# Side-chain replacements in a nanobody against a Rhodobacterales coiled-coil protein

The target, a coiled coil domain-containing protein from Rhodobacterales: MSERDAYIQKAKAQLDQWNAEIDKLEARAREASADGELAYRETLHDLRGKRDALEQRIEDTHKSGEAAWSDMRAGMDAAWKNLSEALEKAQSRFG

The starting nanobody: EVQLVESGGGLVQPGGSLRLSCAASGYSLSLYPMGWYRQAPGKGREFVAAIYFDGSTNYADSVKGRFTISRDNSKNTVYLQMNSLRAEDTAVYYCAAILLVSDRVKYWGQGTQVTVSS

Modelled complex:
Amino acid sequence: MSERDAYIQKAKAQLDQWNAEIDKLEARAREASADGELAYRETLHDLRGKRDALEQRIEDTHKSGEAAWSDMRAGMDAAWKNLSEALEKAQSRFG
Amino acid sequence: EVQLVESGGGLVQPGGSLRLSCAASGYSLSLYPMGWYRQAPGKGREFVAAIYFDGSTNYADSVKGRFTISRDNSKNTVYLQMNSLRAEDTAVYYCAAILLVSDRVKYWGQGTQVTVSS
């Protein structure tokens, strides 16, 4: 298994786990009072945007040739960091 | 904030076993791959084991066949089962939350001492 293929397999599994965490936050948002509703909406919009960007980068990396892997890995690392920090912040705020 | 707290260290004779635990607080361990590192006196920290969400594990050659990493997300805990311990395994053992792409450690635990001695 190539380094790229191993990374993609691990990344997909970890993203599935993070999607489950986003689902928990969405459930909390549905329970929110009117006072908290805007903050939940803004947070969920941000999380979904970052999640979608990461999913797109995983897909692009999966479709790319091995020559592009080094450059795409750097973008993956940045997107990964962005989403993880946003999730930590959201869990601290709303969890 | 994420805090990682190790337990289960101690003094054990060569050939013995210990089970280390690492409990996370503040955030779910489900956000990160988890690992164990160790640091012997006068040496740098070295990788011991990691566990990823696809079920795969990775071990340092020096511990393969003797150590087993596992995780229990429902208890927010990761474990290291250490069998057939040797004097060379004496070290402070650290739990770690790992960044997937780089394998860089994002969060370190406090450490727990393991001493293998007659």

The site is helical and draws on two stretches of the target, roughly Tyr7 to Glu21 and Arg73 to Ser92. It mixes hydrophobic side chains such as Trp18, Trp80 and Leu87 with polar ones such as Lys10, Gln14 and Glu88.

All structures and binding outcomes here are computed, and none has been measured. Each variant is built on the best design so far, the incumbent, and compared with it. Numbering is sequential along each chain, with no antibody scheme applied.

## Leu100Phe

In CDR3, Leu100 packs against target Tyr7, Lys10, Ala11 and Trp80. Against the starting design, Leu100Phe is predicted to be better, and it becomes the incumbent. Phenylalanine keeps the same partners, so the larger ring probably fills this partly aromatic patch more fully.

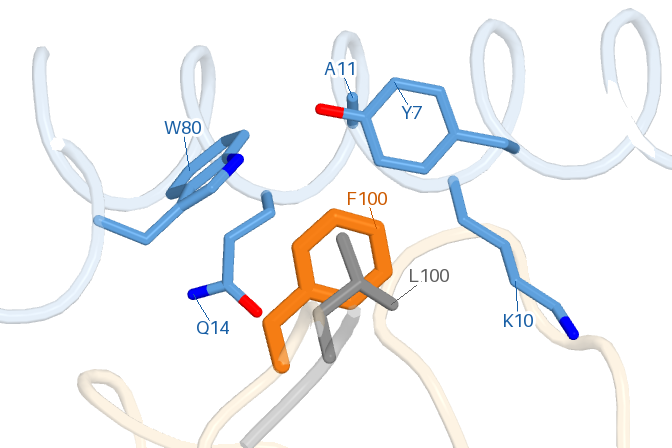
Leu100Phe beside target Tyr7, Lys10, Ala11, Gln14 and Trp80, with the old side chain gray, the new one orange and target residues blue. The close-ups each come from a single predicted structure, whose polar contacts are dashed; the text counts only contacts that most of the models share.

## Ser28Asn, Phe53Tyr and Tyr107Thr

Ser28 grazes target Glu21 and Gln91, Phe53 rests on target Ala13, Gln14 and Gln17, and Tyr107 packs against and hydrogen-bonds to target Glu88. What follows is a predicted impairment of binding. The pose shifts and Asn28 gains a backbone hydrogen bond to target Gln91, but Tyr53 leaves Ala13 and Thr107 loses Glu88. Either loss could contribute.

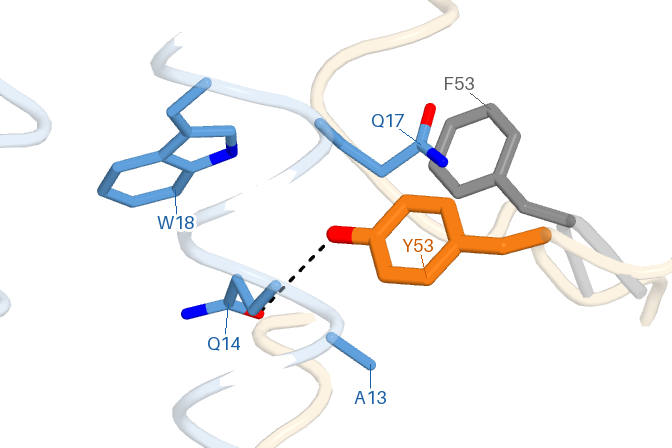
Phe53Tyr near target Ala13, Gln14, Gln17 and Trp18, with the old binder laid onto the new pose.

## Tyr32Asp, Asp54Tyr and Phe100Leu

Tyr32 hydrogen-bonds to target Glu88, Asp54 to target Gln9, and Phe100 occupies the patch by target Tyr7. With these replacements, the binder is expected to grip far more loosely than the incumbent. No reliable pose emerges. Aspartate could repel Glu88, and Leu100 undoes the earlier gain, but the effects cannot be separated.

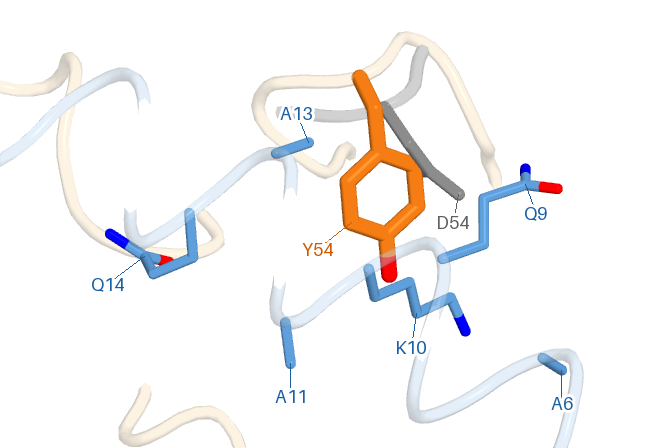
Asp54Tyr near target Gln9, Lys10 and Ala13, with the variant laid onto the earlier pose.

## Asn58Tyr, Leu99Glu and Ser102Ile

Asn58 brushes target Lys10, Leu99 has no lasting contact, and Ser102 brushes target Asp77. After these replacements, predicted affinity is lower. None of the new side chains engages the target firmly, and binder Tyr27 loses target Ser92. The contacts do little to explain the drop.

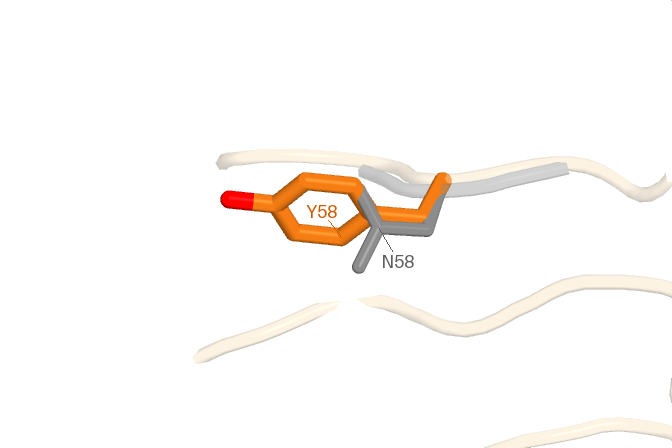
Asn58Tyr, with the old binder laid onto the new pose and no target residue close enough to draw.

## Phe53Leu

The Phe53 ring in CDR2 lies across target Ala13, Gln14 and Gln17. Phe53Leu is predicted to be worse than the incumbent. Leucine holds only Gln17, suggesting that this stretch of helix suits a broader side chain.

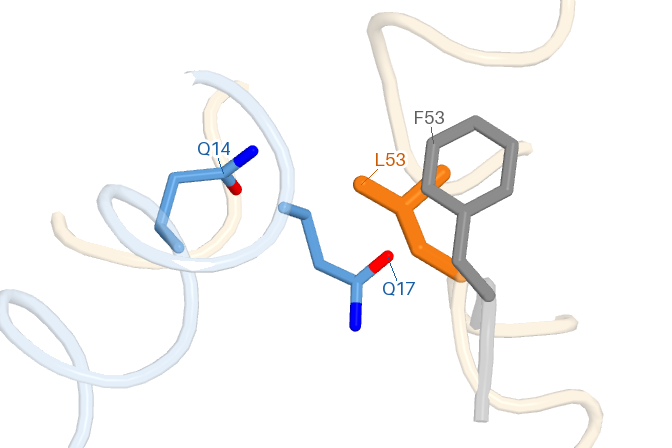
Phe53Leu near target Gln14 and Gln17, with the old binder laid onto the new pose.

## Phe53Trp

The same ring, spanning target Ala13 to Gln17, is now enlarged. The computed result is no net effect on binding, so Phe53 stays. Tryptophan covers Gln14 and Gln17 in a shifted pose. Binder Tyr32 and Leu99 reach target Trp18, while binder Tyr52 leaves target Lys10 and other contacts lapse. Gains and losses seem to cancel.

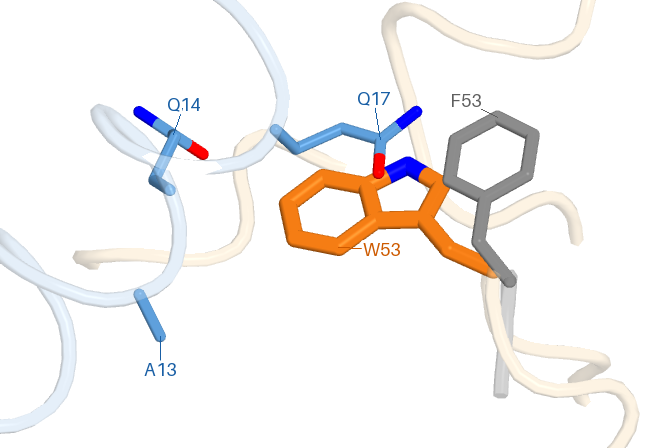
Phe53Trp near target Ala13, Gln14 and Gln17, with the old binder laid onto the new pose.

## Phe53Gly and Ser56Asn

This variant removes the ring from target Ala13, Gln14 and Gln17 and changes Ser56, which just reaches target Lys10. The modelled grip is looser than the incumbent's. Gly53 only skims Gln17, and Asn56 makes no stable contact. The pose shifts much as it does with tryptophan, but without a ring to cover the helix, which may account for part of the loss.

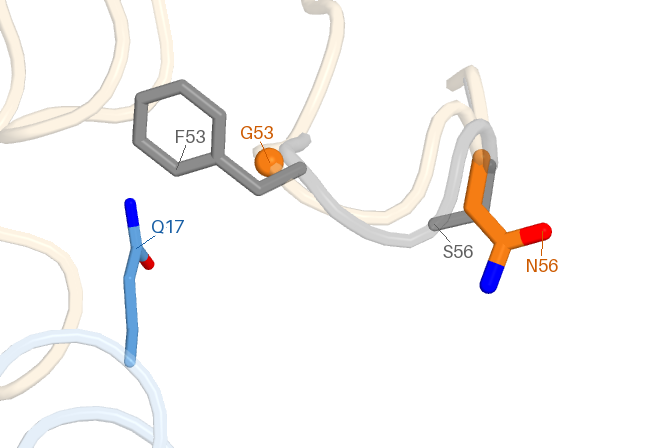
Phe53Gly and Ser56Asn with target Gln17, the old binder laid onto the new pose.

## Ser56His

Ser56, on the fringe of target Lys10, now changes alone. After Ser56His, predicted affinity is lower. Histidine finds no partner, and its binder neighbours Tyr52, Phe53 and Asp54 lose contacts with target Lys10, Ala13 and Gln9, respectively. The added bulk may unsettle CDR2.

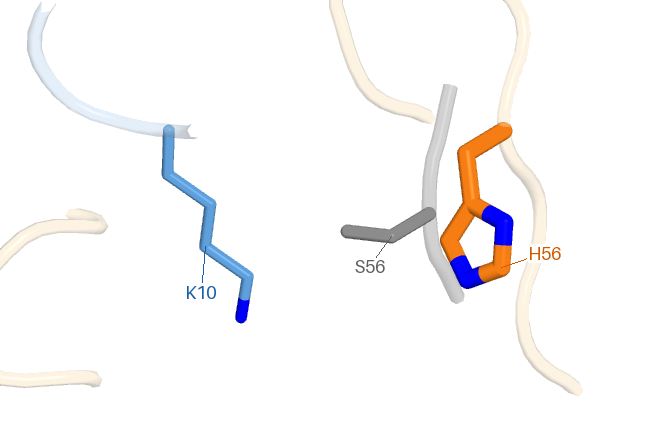
Ser56His beside target Lys10.

## Tyr27Trp

Tyr27 in CDR1 packs against target Glu88, Gln91 and Ser92. Tyr27Trp comes out worse than the incumbent in the prediction. Tryptophan retains only a glancing contact with Gln91, so the wider ring apparently fits this spot poorly.

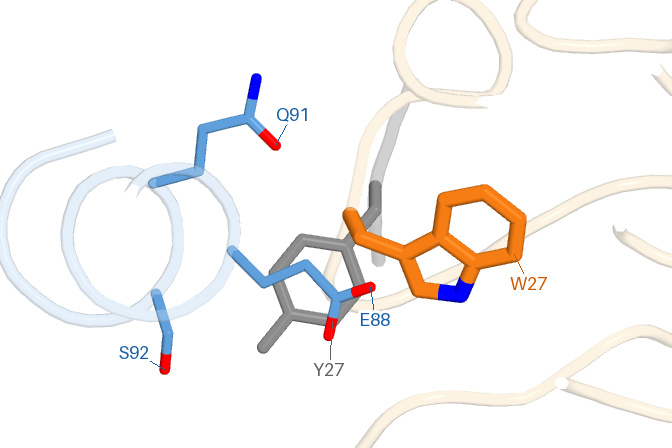
Tyr27Trp beside target Glu88, Gln91 and Ser92.

## Ser30Thr and Tyr107Glu

Ser30 touches target Gln17 and hydrogen-bonds to target Glu21, while Tyr107 holds target Glu88. Binding is predicted to suffer. Thr30 preserves serine's contacts, whereas Glu107 disengages. Trading a hydrogen-bond donor for a negative charge near Glu88 is the likelier cause, though it is not tested alone.

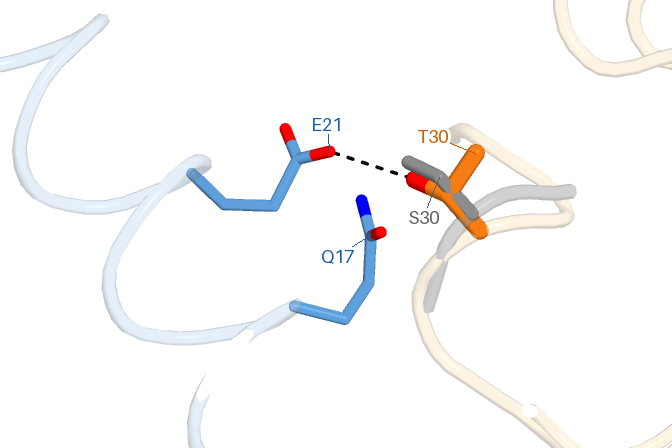
Ser30Thr beside target Gln17 and Glu21.

## Phe53Trp, Ser102Leu and Arg104Glu

Phe53 covers target Ala13, Gln14 and Gln17. In CDR3, Ser102 hardly reaches target Asp77, and Arg104 has no steady partner. With all three replaced, the binder is expected to grip more tightly, and this variant becomes the incumbent.

The pose shifts as it does with Trp53 alone, bringing binder Tyr32 and Leu99 onto target Trp18. Leu102 packs against target Asp77 and Lys81, and Glu104 forms a salt bridge with Lys81. Since Trp53 alone is neutral, the CDR3 replacements probably contribute, perhaps with help from the new pose.

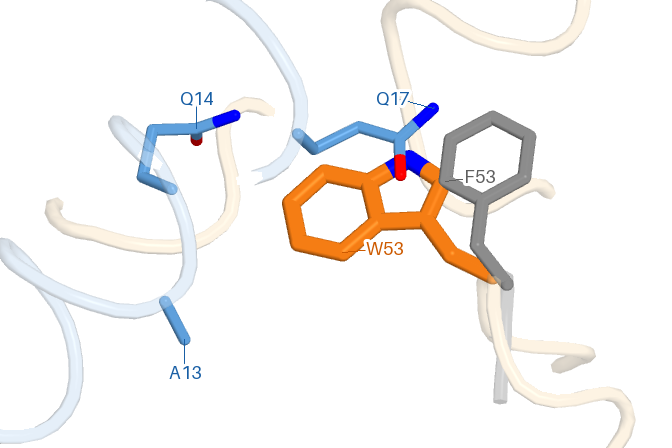
Phe53Trp near target Ala13, Gln14 and Gln17, with the old binder laid onto the new pose.

## Phe100Val

In the new pose, Phe100 packs on target Lys10, and its backbone hydrogen-bonds to target Lys10 and Gln14. After Phe100Val, predicted affinity is lower. Valine scarcely touches Lys10, the backbone bonds disappear, and binder Val101 loses packing on both residues. A short, branched side chain seems to seat the loop less well.

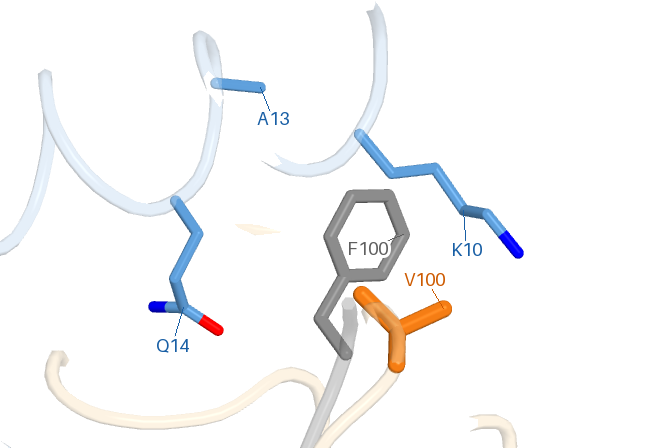
Phe100Val beside target Lys10, Ala13 and Gln14.

## Gly26Tyr

Gly26 sits at the rim, grazing target Glu88 and Ser92. Gly26Tyr is computed to be equivalent to the incumbent and is not kept. Tyrosine makes the same faint contacts, so the ring apparently finds nothing to lie against.

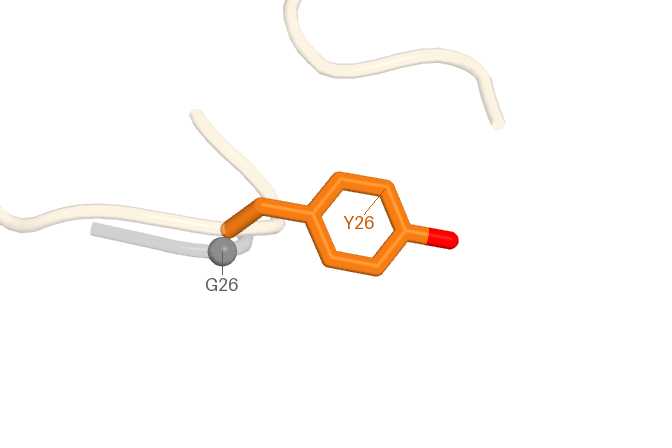
Gly26Tyr, with no target residue close enough to draw.

## Glu104Ser

Glu104 forms the salt bridge with target Lys81. Replacing it with serine has no net effect on predicted binding, and Glu104 stays. The bridge is gone, so it seems to be worth little, as is common for ion pairs exposed to water. This points toward Leu102 in the earlier gain, although that replacement is never isolated.

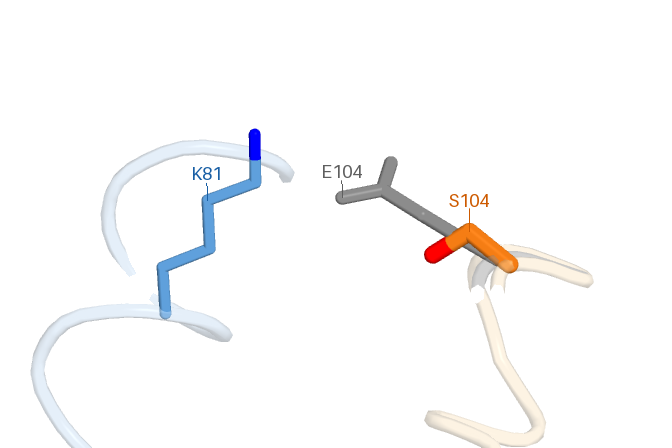
Glu104Ser beside target Lys81.

## Tyr52Lys and Lys106Ile

Tyr52 no longer has a stable contact, while Lys106 hydrogen-bonds to target Ser84 and forms a salt bridge with target Glu88. Once both are replaced, the predicted grip is tighter, making this the incumbent. Neither new side chain touches the target consistently, so the contacts do not explain the gain. The Lys106 bridge is dispensable, at least in this combination.

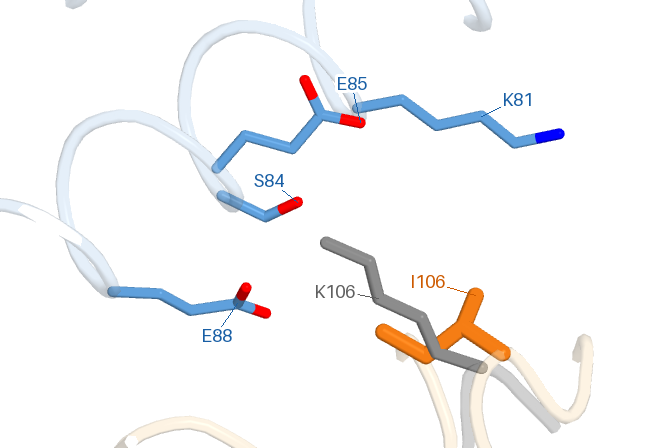
Lys106Ile near target Lys81, Ser84, Glu85 and Glu88.

## Tyr32Ile, Trp53His and Leu99Phe

Tyr32 packs against target Trp18, Ser84 and Glu88 and hydrogen-bonds to the last. Trp53 covers target Gln14 and Gln17, and Leu99 touches target Trp18. After these replacements, predicted affinity is far lower, and the complex cannot be modelled with confidence. Both variants that replace Tyr32 end this way, hinting that it is an anchor, but each carries other changes.

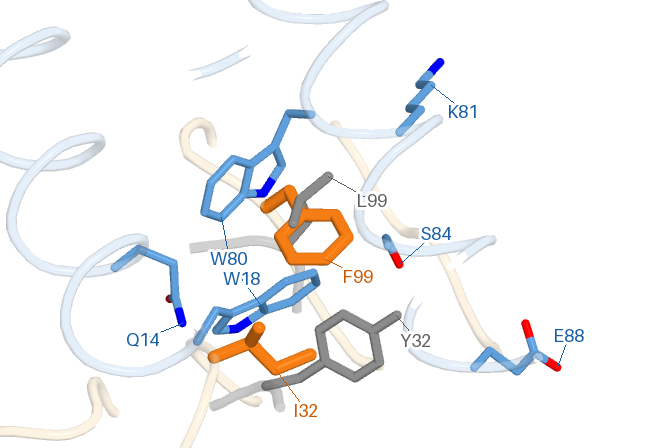
Leu99Phe and Tyr32Ile near target Gln14, Trp18, Trp80, Lys81, Ser84 and Glu88.

## Trp53Phe and Phe100Gln

Trp53 lies on target Gln14 and Gln17, and Phe100 holds target Lys10 and Gln14 through packing and backbone hydrogen bonds. The pair is predicted to be far worse than the incumbent. Phe53 keeps tryptophan's contacts, but Gln100 retains only packing on Lys10. With the two rings at 53 comparable earlier, position 100 is the main suspect.

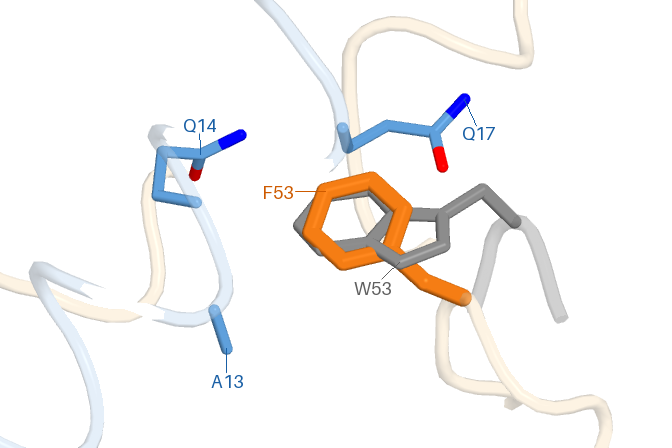
Trp53Phe beside target Ala13, Gln14 and Gln17.

## Phe100Gly

Here Phe100 alone changes, removing the side chain that lies against target Lys10 and Gln14. What follows is a large predicted impairment. Glycine only brushes those residues and loses the backbone hydrogen bonds. The ring probably both supplies packing and holds the main chain where it can bond.

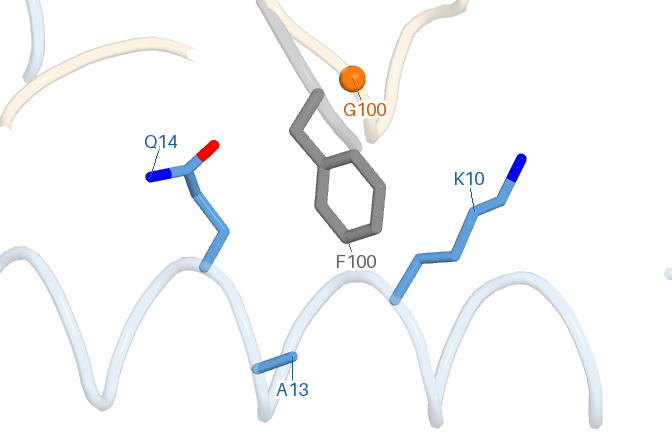
Phe100Gly beside target Lys10, Ala13 and Gln14.

## Leu31Met, Leu99Ile and Phe100Tyr

Leu31 packs against target Glu21, Leu87, Glu88 and Gln91, with a backbone hydrogen bond to target Trp18. Leu99 touches Trp18, and Phe100 holds target Lys10 and Gln14. With these replacements, the binder is expected to grip more loosely, so the incumbent stands. Met31 keeps most contacts, Ile99 leaves Trp18, and Tyr100 keeps the backbone bonds but loses packing on Gln14. Even similar side chains may disturb a close fit, though none can be singled out.

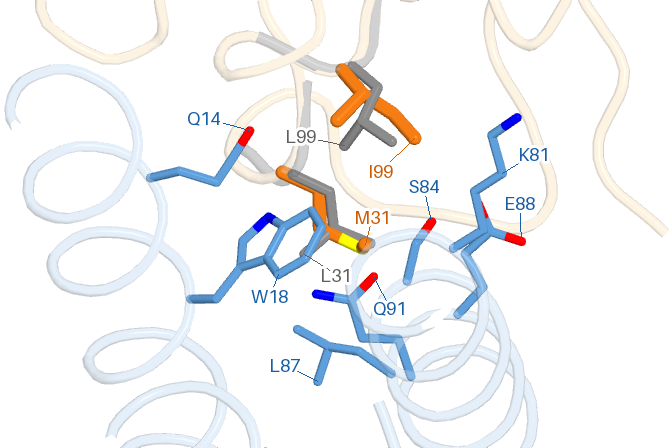
Leu31Met and Leu99Ile near target Gln14, Trp18, Leu87, Glu88 and Gln91.

## The resulting design

The best design overall carries Tyr52Lys, Phe53Trp, Leu100Phe, Ser102Leu, Arg104Glu and Lys106Ile. It is predicted to bind far better than the starting nanobody, with a confidently modelled interface.

Its sequence: EVQLVESGGGLVQPGGSLRLSCAASGYSLSLYPMGWYRQAPGKGREFVAAIKWDGSTNYADSVKGRFTISRDNSKNTVYLQMNSLRAEDTAVYYCAAILFVLDEVIYWGQGTQVTVSS

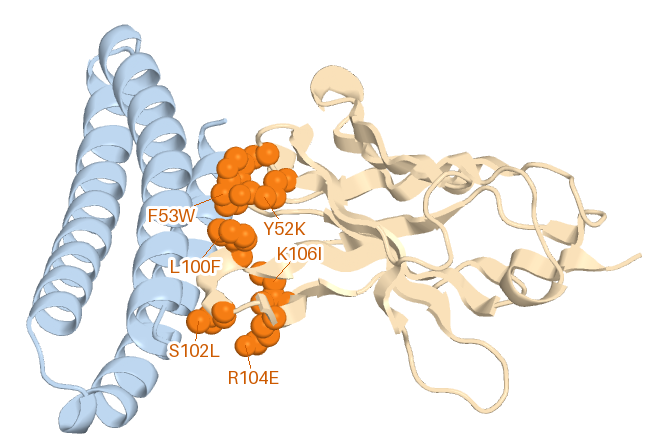
The whole final complex, with the target pale blue, the binder pale orange and the side chains that differ from the start as orange spheres.

## What this target wants from a binder

The predictions most clearly favor phenylalanine at binder position 100, against target Lys10 and Gln14, with Val101 beside it covering target Tyr7, Ala11 and Trp80. At 53 they favor a broad ring, phenylalanine or tryptophan, over target Gln14 and Gln17. Tyr27 is preferred to tryptophan near target Glu88.

On less direct evidence, they favor keeping Tyr32 and Tyr107 as hydrogen-bond donors to target Glu88, a small hydroxyl at 30 for target Glu21, and leucines at 31 and 99 around target Trp18 and Leu87. Leucine also looks useful at 102, by target Asp77. Lys52 and Ile106 are favored as a pair, for reasons that remain unclear.

The predictions argue against smaller side chains at 53 and 100, bulk at 56 and, tentatively, acidic residues facing target Glu88. A ring at 26 adds nothing evident, and the salt bridges from 104 and 106 appear to matter less than well-fitted packing along the helices.